# Designing a minibinder for a LamG-like jellyroll fold

The target was a bacterial LamG-like jellyroll fold domain-containing protein.

Target sequence: MDETFGTTMHDSSGKGNDGTMNNVVTSGGGFVFDGSSSYVIVPNSPTLNPGTSNFSYTVQVQTNVMPASGKDYDLMRKGLSTTSGGEFKVEIEYSGGIGRALCVIKDGGGKSGSVTGTTNVVDGALHTITCTKKSDRVVLKIDSLDARKKYVTLGKISNTAPLLIGARTSTVRDSTNDWYAGTIRSAGLSVG

Starting binder sequence: VPFKKANFFFAPSAGGFAGINAAKLSPDNFAIAMENLKMLGDPEAERELRRRYEEAQRKKRRQ

The two are predicted to dock like this:
């Protein structure tokens, strides 16, 4: 049997930010990540860099597999903590006995805002996790409830890194790559 | 609502099953993928992933 499957995750925004799926199972209900090899990579483009604008990014996720102690899941990120120009990410980390959502946004000058949720999102239910940069704060919302925030004024956020879904990098293959185990039903970014 | 004017947006579309190399799945990773497909409620995708995994295992035994 040939591998005749599409590897393209289509960007329906009209901005041309298609991703390449690697070891991701697709269905009519979502995208399945295996916790050890699954990721999506979206090449850098101008429309993926918020610059000085406010912006928001959201993932709809469902998992009952806890990250291992000392590990987390990288649901979506553009850049690493060392990336020139800043980064933004949304993760699930094991903390305080539960799986907590985490938003991190860092500007090109090195200032950052980090917000950790108090809701267990590793409970087998569908959760919508939204990270938002506003003029004076970073906001985390889970299921449109229990917003948490960090007051910080962030500057320009722009880098040349690809946007990754389900993993920390496209190059590391071992267990340090924060591989997501679970489903993603949608992911998106809105600048402005 | 946040994505009416999105800079990118990924969601399931017409598609069916795609994207995974069943020959490279370990038994543990196959089990994780199957559990996640069950959570999505897509039994056709479950059957197809299982079919591909089992075929890959048969090829490893060298017909």
């Amino acid at each position: 049997m040939d591998e005749t499957f599409g590897t393209t995750m289509h960007d329906s925004s009209g901005k041309g930010n298609d991703g390449t799926m690697n070891n991701v199972v697709t269905s009519g209900g979502g995208f399945v990540f295996d916790g050890s090899s699954s990721y999506v990579i979206v090449p850098n483009s101008p429309t993926l860099n918020p610059g000085t604008s406010n912006f928001s990014y959201t993932v709809q996720v469902q998992t009952n597999v806890m990250p291992a102690s000392g590990k987390d899941y990288d649901l979506m990120r553009k850049g690493l903590s060392t990336t020139s120009g800043g980064e933004f990410k949304v993760e699930i980390e094991y903390s305080g006995g539960i799986g907590r959502a985490l938003c991190v946004i860092k500007d090109g000058g090195g200032k950052s805002g980090s917000v950790t949720g108090t809701t267990n999102v590793v409970d087998g239910a569908l959760h919508t996790i939204t990270c938002t940069k506003k003029s004076d704060r970073v906001v985390l919302k889970i299921d449109s409830l229990d917003a948490r925030k960090k007051y910080v004024t962030l500057g320009k956020i722009s880098n040349t890194a690809p946007l990754l879904i389900g993993a920390r990098t496209s190059t590391v293959r071992d267990s340090t790559n924060d591989w997501y185990a679970g489903t993603i039903r949608s992911a998106g970014l809105s600048v402005g | 609502v946040p994505f009416k004017k999105a800079n990118f947006f990924f969601a399931p579309s017409a598609g069916g099953f795609a994207g995974i190399n069943a020959a490279k799945l370990s038994p543990d990773n196959f089990a994780i993928a199957m559990e996640n497909l069950k959570m999505l409620g897509d039994p056709e995708a479950e059957r197809e992933l299982r079919r591909r995994y089992e075929e890959a295992q048969r090829k490893k035994r060298r017909q």

Every structure and every effect on binding described here was predicted by computation, and none was measured.

## The binder's loop and first helix

Trial 1 made the substitutions A11E/G16N in a binder loop, and the ranking stayed about level. Neither the starting design nor this variant could be placed reliably on the target, so there were no contacts to interpret. The starting design remained the parent sequence, the one on which the next trial was built.

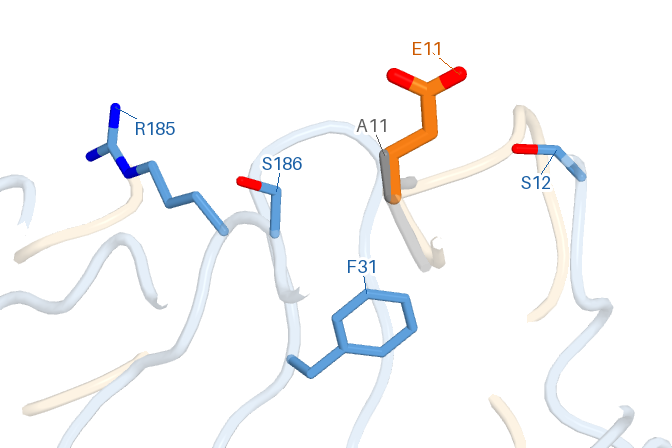
A11E near target S12, F31, R185 and S186, with the old side chain in gray, the new one in orange and target residues in blue. Dashes in these pictures mark polar contacts in a single prediction; the description keeps to bonds found in a majority of the models.

Trial 2, A11G/R51K, brought no appreciable predicted change. Binder G11 only grazed target F31, R185 and S186, while K51, in the binder's second helix, found no lasting contact. Neither substitution was kept.

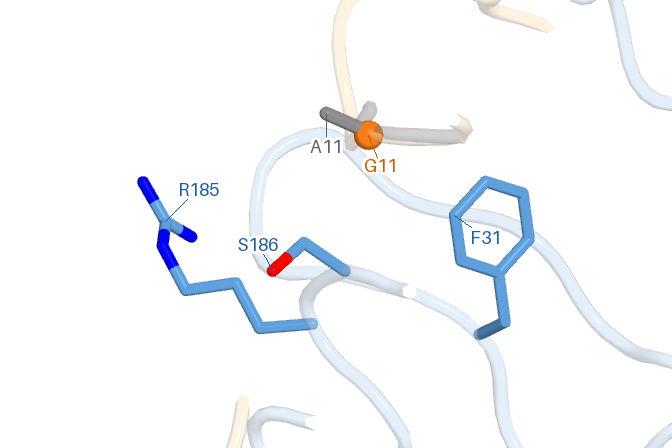
A11G beside target F31, R185 and S186.

In trial 3, I20V/A33L ranked higher and became the parent sequence. The binder now had a defined position, with V20 in its loop against target N23 and V25, and L33 in its first helix against target V25, V32 and D34. Leucine reaches farther than alanine and plausibly helped bury the two target valines, although the gain could not be assigned to either substitution alone.

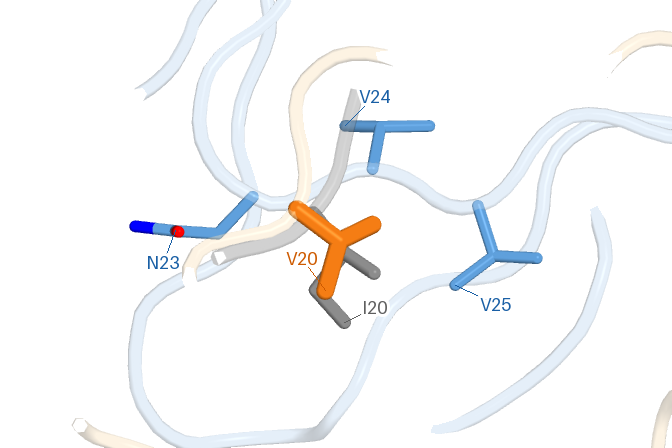
I20V with target N23, V24 and V25.

Trial 4 combined A22G/L33E and gave a predicted loss. The binder could no longer be placed with confidence. Its loop residue A22 had made no steady contact, whereas L33 had covered target V25 and V32, next to D34. Glutamate there would put a charge on a hydrophobic patch and close to another acid. That was a likely cause, though glycine may also have loosened the loop.

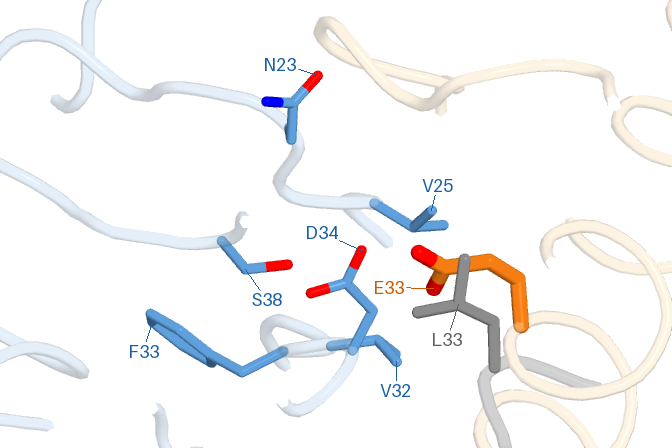
L33E among target V25, V32, F33 and D34.

## The binder's strand and helix face

With F9L/I32V in trial 5, the modelled interaction got weaker. On the binder's strand, L9 preserved the backbone hydrogen bonds to target D11 and S12 but lacked the phenylalanine's packing against target S186. In the helix, binder V32 still met target A181 and traded D34 for V65. Binder P12 also lost contact with target G28. Both side chains had shrunk, so poorer packing was a reasonable explanation.

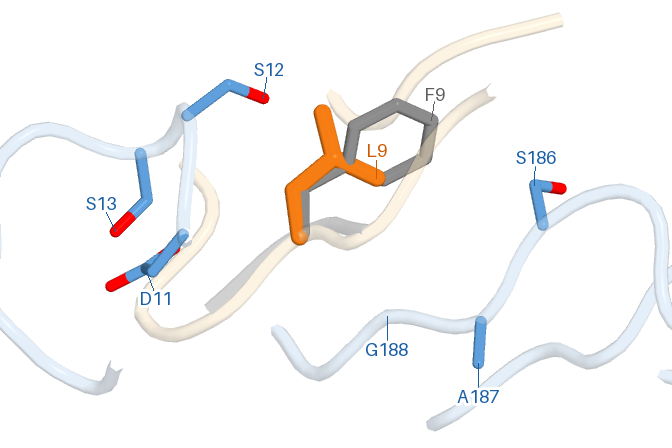
F9L near target D11, S12 and S186.

Trial 6, F8Y/N29D, ranked lower, and its placement was uncertain. Binder F8 had occupied a largely hydrophobic pocket that included target L48, L163 and I165, where a tyrosine hydroxyl might be costly to bury. Binder N29, in the helix, had hydrogen-bonded to target S36 and the backbone of D34, and aspartate would bring like charges together there. Either substitution could have been responsible.

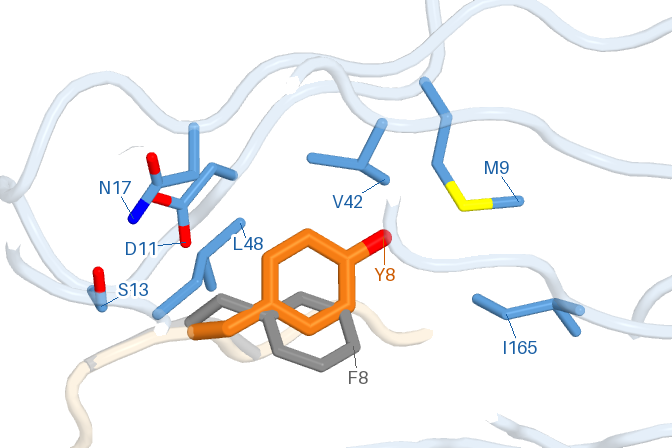
F8Y surrounded by target D11, N17, V42, L48 and I165.

Trial 7 introduced I32L/L33V and ranked about even with the parent sequence, which was retained. Binder L32 kept target D34 but lost A181, and binder V33 reached only target V25. Elsewhere, binder A18 took over from G16 in hydrogen bonding to target T26, and binder N36 gained packing against target T183. These shifts may have offset the reduced contact at positions 32 and 33.

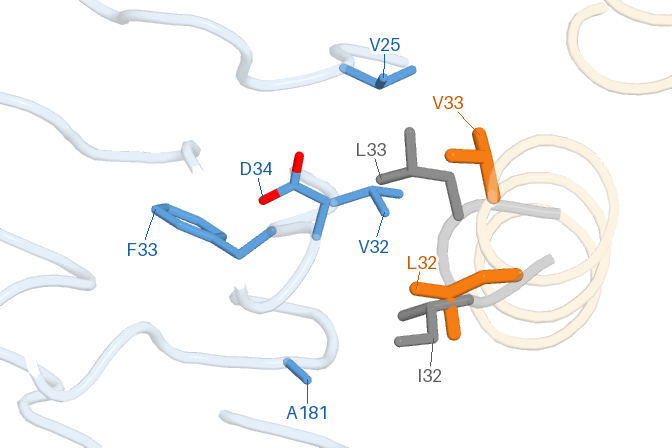
I32L/L33V facing target V25, V32, D34 and A181.

A predicted loss followed N7R/P12F/G19F/L33I in trial 8. No dependable arrangement of the complex emerged. In the parent sequence, binder N7 had helped pair the strand with target L189, binder P12 had lain against the target's glycines G28 to G30, and binder G19 had bonded through its backbone to target F5 and N23. Such close approaches may leave little room for phenylalanine, but the arginine or the branched isoleucine could also have contributed.

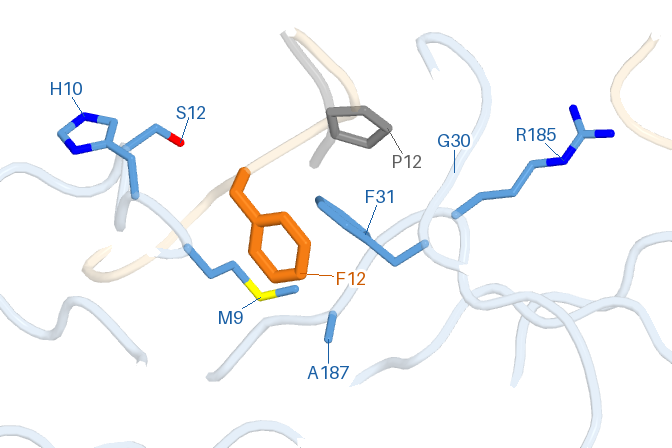
P12F, with the variant laid onto the earlier design's pose, near target M9, H10, G30 and F31.

Trial 9, F9A/L25I/L40K/D42E, ranked lower and left the binder's position unresolved. Alanine removed the ring that had met target S186, while lysine put a charge where binder L40 had packed against target G29, G30 and T183. Binder D42 had hydrogen-bonded to target S27, a contact that a longer side chain might disturb, and binder L25 had only brushed target D34. The individual costs could not be separated.

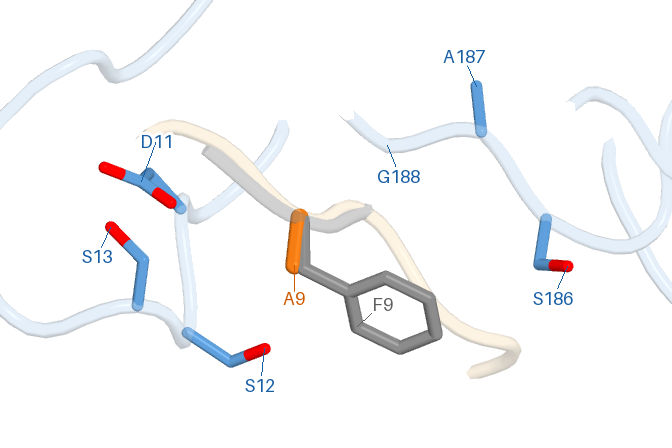
F9A beside target D11, S12 and S186.

In trial 10, F17I/L33K/E35Y/D42Y made the modelled interaction far weaker. The variant had no reliable placement. Binder F17 and L33 had both rested on target V25, so that patch was altered from two directions. Tyrosines replaced binder D42, the partner of target S27, and binder E35, which had scarcely reached target N64. Both charges tried at position 33 had now accompanied losses, consistent with a preference for a nonpolar residue.

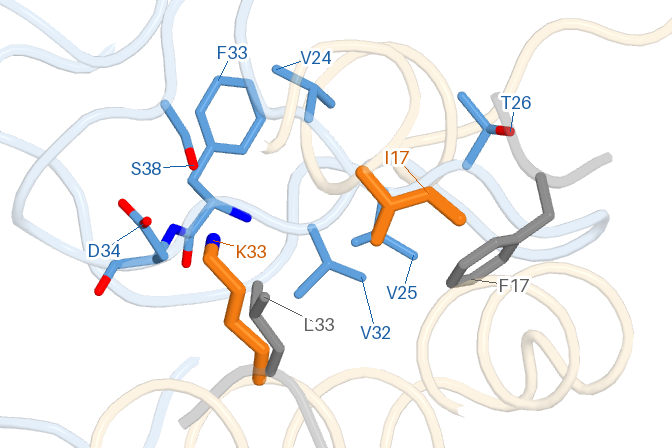
F17I/L33K, with the variant laid onto the earlier design's pose, around target V25, T26, V32 and D34.

## The strand pocket and the adjoining loop

Trial 11 tested F8L/A14L, and the modelled interaction was essentially unchanged. Binder L8 kept the backbone pairing with target L189 and the packing against L48 and L163, adding V42 while giving up others, including I165. Binder L14 just skimmed target T26 and S27. The pocket apparently accepted an aliphatic side chain in place of a ring, but the pair was not carried forward.

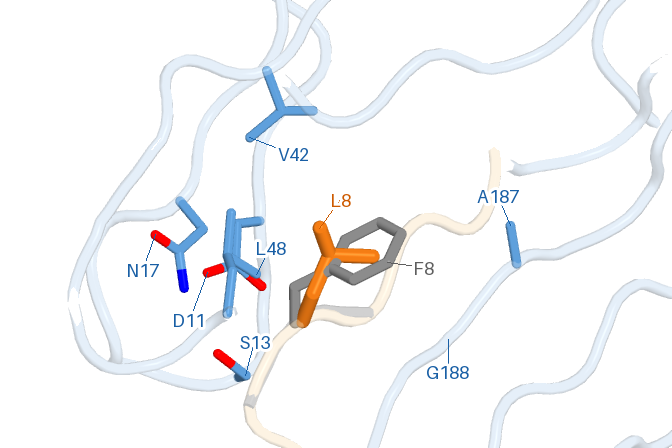
F8L among target N17, V42, L48 and G188.

Trial 12, A11R/N21R, produced a predicted gain and became the parent sequence. The contacts did not explain it. In the binder's loop, R11 lay only lightly against target F31 and R185, and R21 made marginal contact with target N23, where the asparagine had shown a backbone hydrogen bond. Binder F8 also lost its packing against target N17.

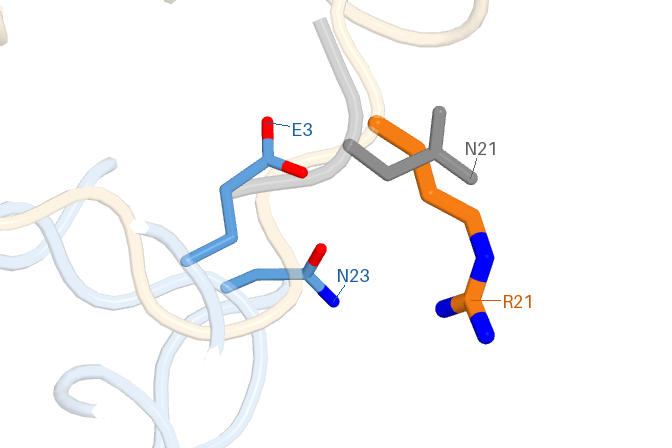
N21R near target E3 and N23.

F9L/F17R ranked lower in trial 13. Binder L9 again kept its backbone bonds and lost target S186. Binder R17 gave up the hydrophobic contact with target V25 and hardly reached T26, while binder A14 and G16 lost backbone hydrogen bonds to that threonine. New packing by binder F8, L33 and L37 apparently did not make up for removing the two rings.

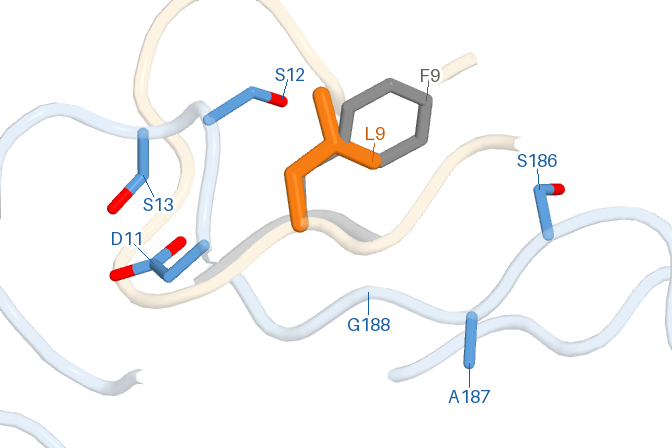
F9L with target D11, S12, S13 and S186.

Trial 14 paired R11Y/E35Q, and the result was a predicted loss. Yet binder Y11 packed against target S12, binder Q35 hydrogen-bonded to target N64, and binder K5 and M39 gained contacts too. Binder L40 did lose target G30, but the contacts gave no clear reason for the outcome. Added contacts alone were a poor guide here.

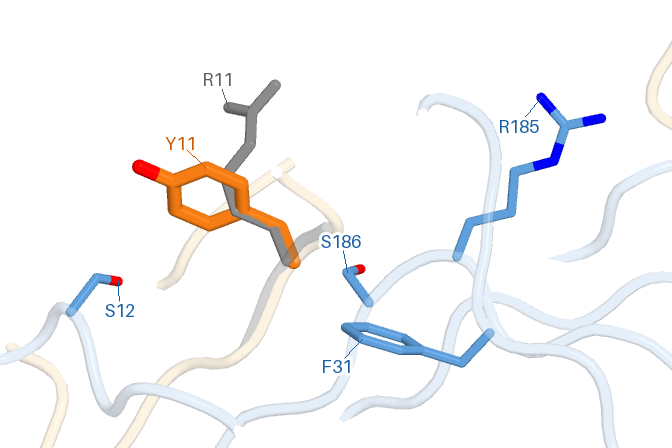
R11Y beside target S12, F31, R185 and S186.

## Backbone pairing along the strand and loop

In trial 15, N7D/F8L/G19S/N29A ranked far higher, and all four substitutions entered the parent sequence. Binder D7 formed a salt bridge with target K15 while staying paired with the backbone of target L189. Binder G19 had by then only grazed target N23, whereas S19 packed against target T7, M21 and N22 and hydrogen-bonded to the backbones of N23 and V24. A small hydroxyl-bearing side chain is well suited to such a stretch of exposed backbone.

Binder L8 occupied the hydrophobic pocket, and binder A29 exchanged the asparagine's hydrogen bonds for packing against target D34. Since F8L had belonged to a neutral pair earlier, the other substitutions seemed likelier sources of the gain, but none was isolated.

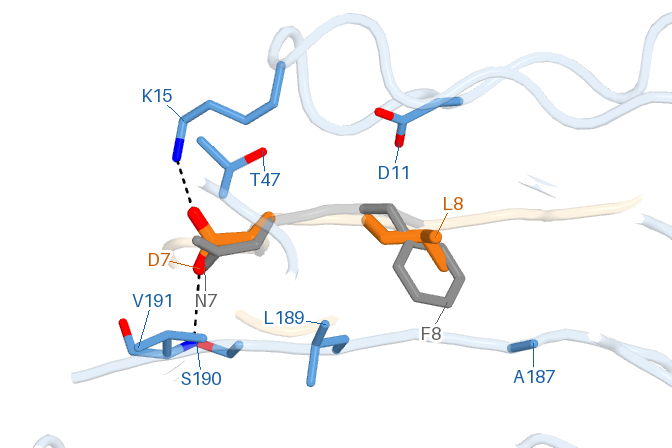
N7D/F8L with target D11, K15, T47, L189 and V191.

Trial 16, F3W/G16M/S19D/A29F, brought a large predicted loss. Binder F3 had lain across target S56 to T58 and G188 to S190, but tryptophan held no steady contact. Binder D19 made backbone bonds to target N23 and V24, yet packed against T4 in place of T7, M21 and N22. Binder M16 retained only part of the bonding to target T26, and binder F29 met target S36 instead of D34. Every new side chain was larger, which suggested a poorer fit at one or more sites.

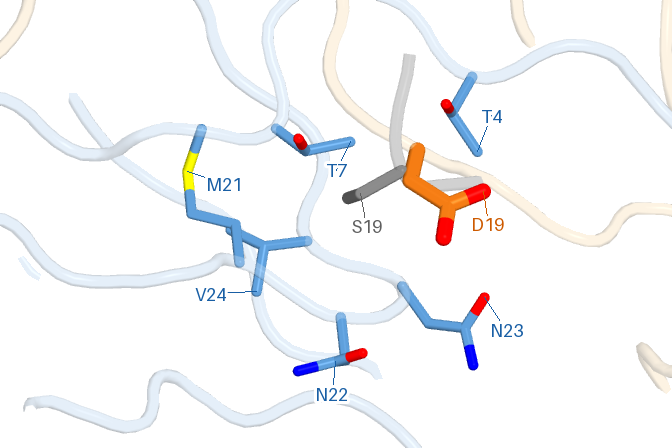
S19D among target T4, T7, M21, N22, N23 and V24.

With A6G/D7K in trial 17, the ranking held about steady and the parent sequence stayed in place. Binder K7 lost the salt bridge and put a like charge near target K15. However, it kept the backbone pairing and packed against target K15, T47, L189 and V191, while binder G6 gained a backbone hydrogen bond to target K15. These contacts may have compensated, and the salt bridge did not appear essential.

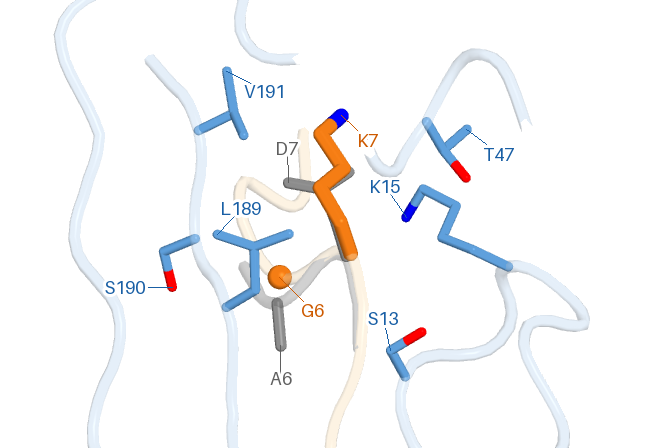
A6G/D7K near target K15, T47, L189 and V191.

## The whole interface

The best design came from trial 15 and ranked far higher than the start, with a confidently predicted interface. It carried N7D/F8L/A11R/G19S/I20V/N21R/N29A/A33L.

Final binder sequence: VPFKKADLFFRPSAGGFASVRAAKLSPDAFAILMENLKMLGDPEAERELRRRYEEAQRKKRRQ

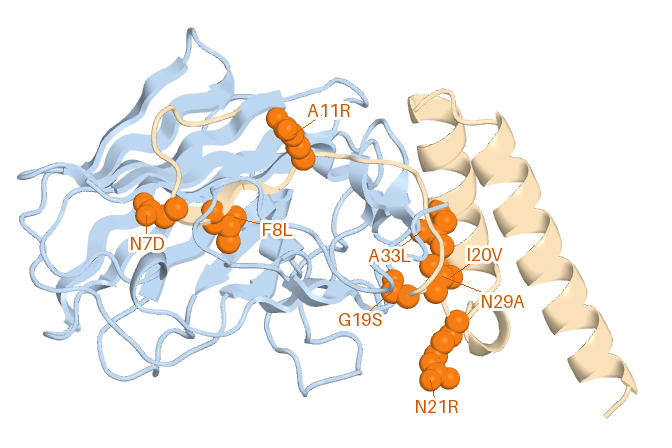
The final complex, with the target in pale blue, the binder in pale orange and the side chains that differ from the start as orange spheres.

The predictions favored a binder strand, positions 7 to 10, paired with the target backbone at S12, A187 and L189. Binder position 8 suited leucine or phenylalanine against target L48 and L163, while position 7 tolerated either charge in the contexts of trials 15 and 17. Every variant lacking binder F9 ranked lower, although its packing against target S186 was absent from the final model. Binder F3 and F10 supplied broad aromatic packing, though F10 was never varied.

Along the binder's loop, the favored residues were compact ones close to the target backbone: P12, G16 and S19. Binder F17, V20, L33 and L37 formed a hydrophobic cluster around target V25. The helix also placed a small A29 and a nonpolar I32 against target D34, with binder N36 and L40 meeting target T183 and nearby binder D42 hydrogen-bonding to target S27.

Because substitutions always came in groups, the cautions remained inferences. The predictions favored avoiding charge at binder position 33, tyrosine at 8, tryptophan at 3, and bulky or acidic residues at 19 and 29, while keeping the phenylalanines at 9 and 17.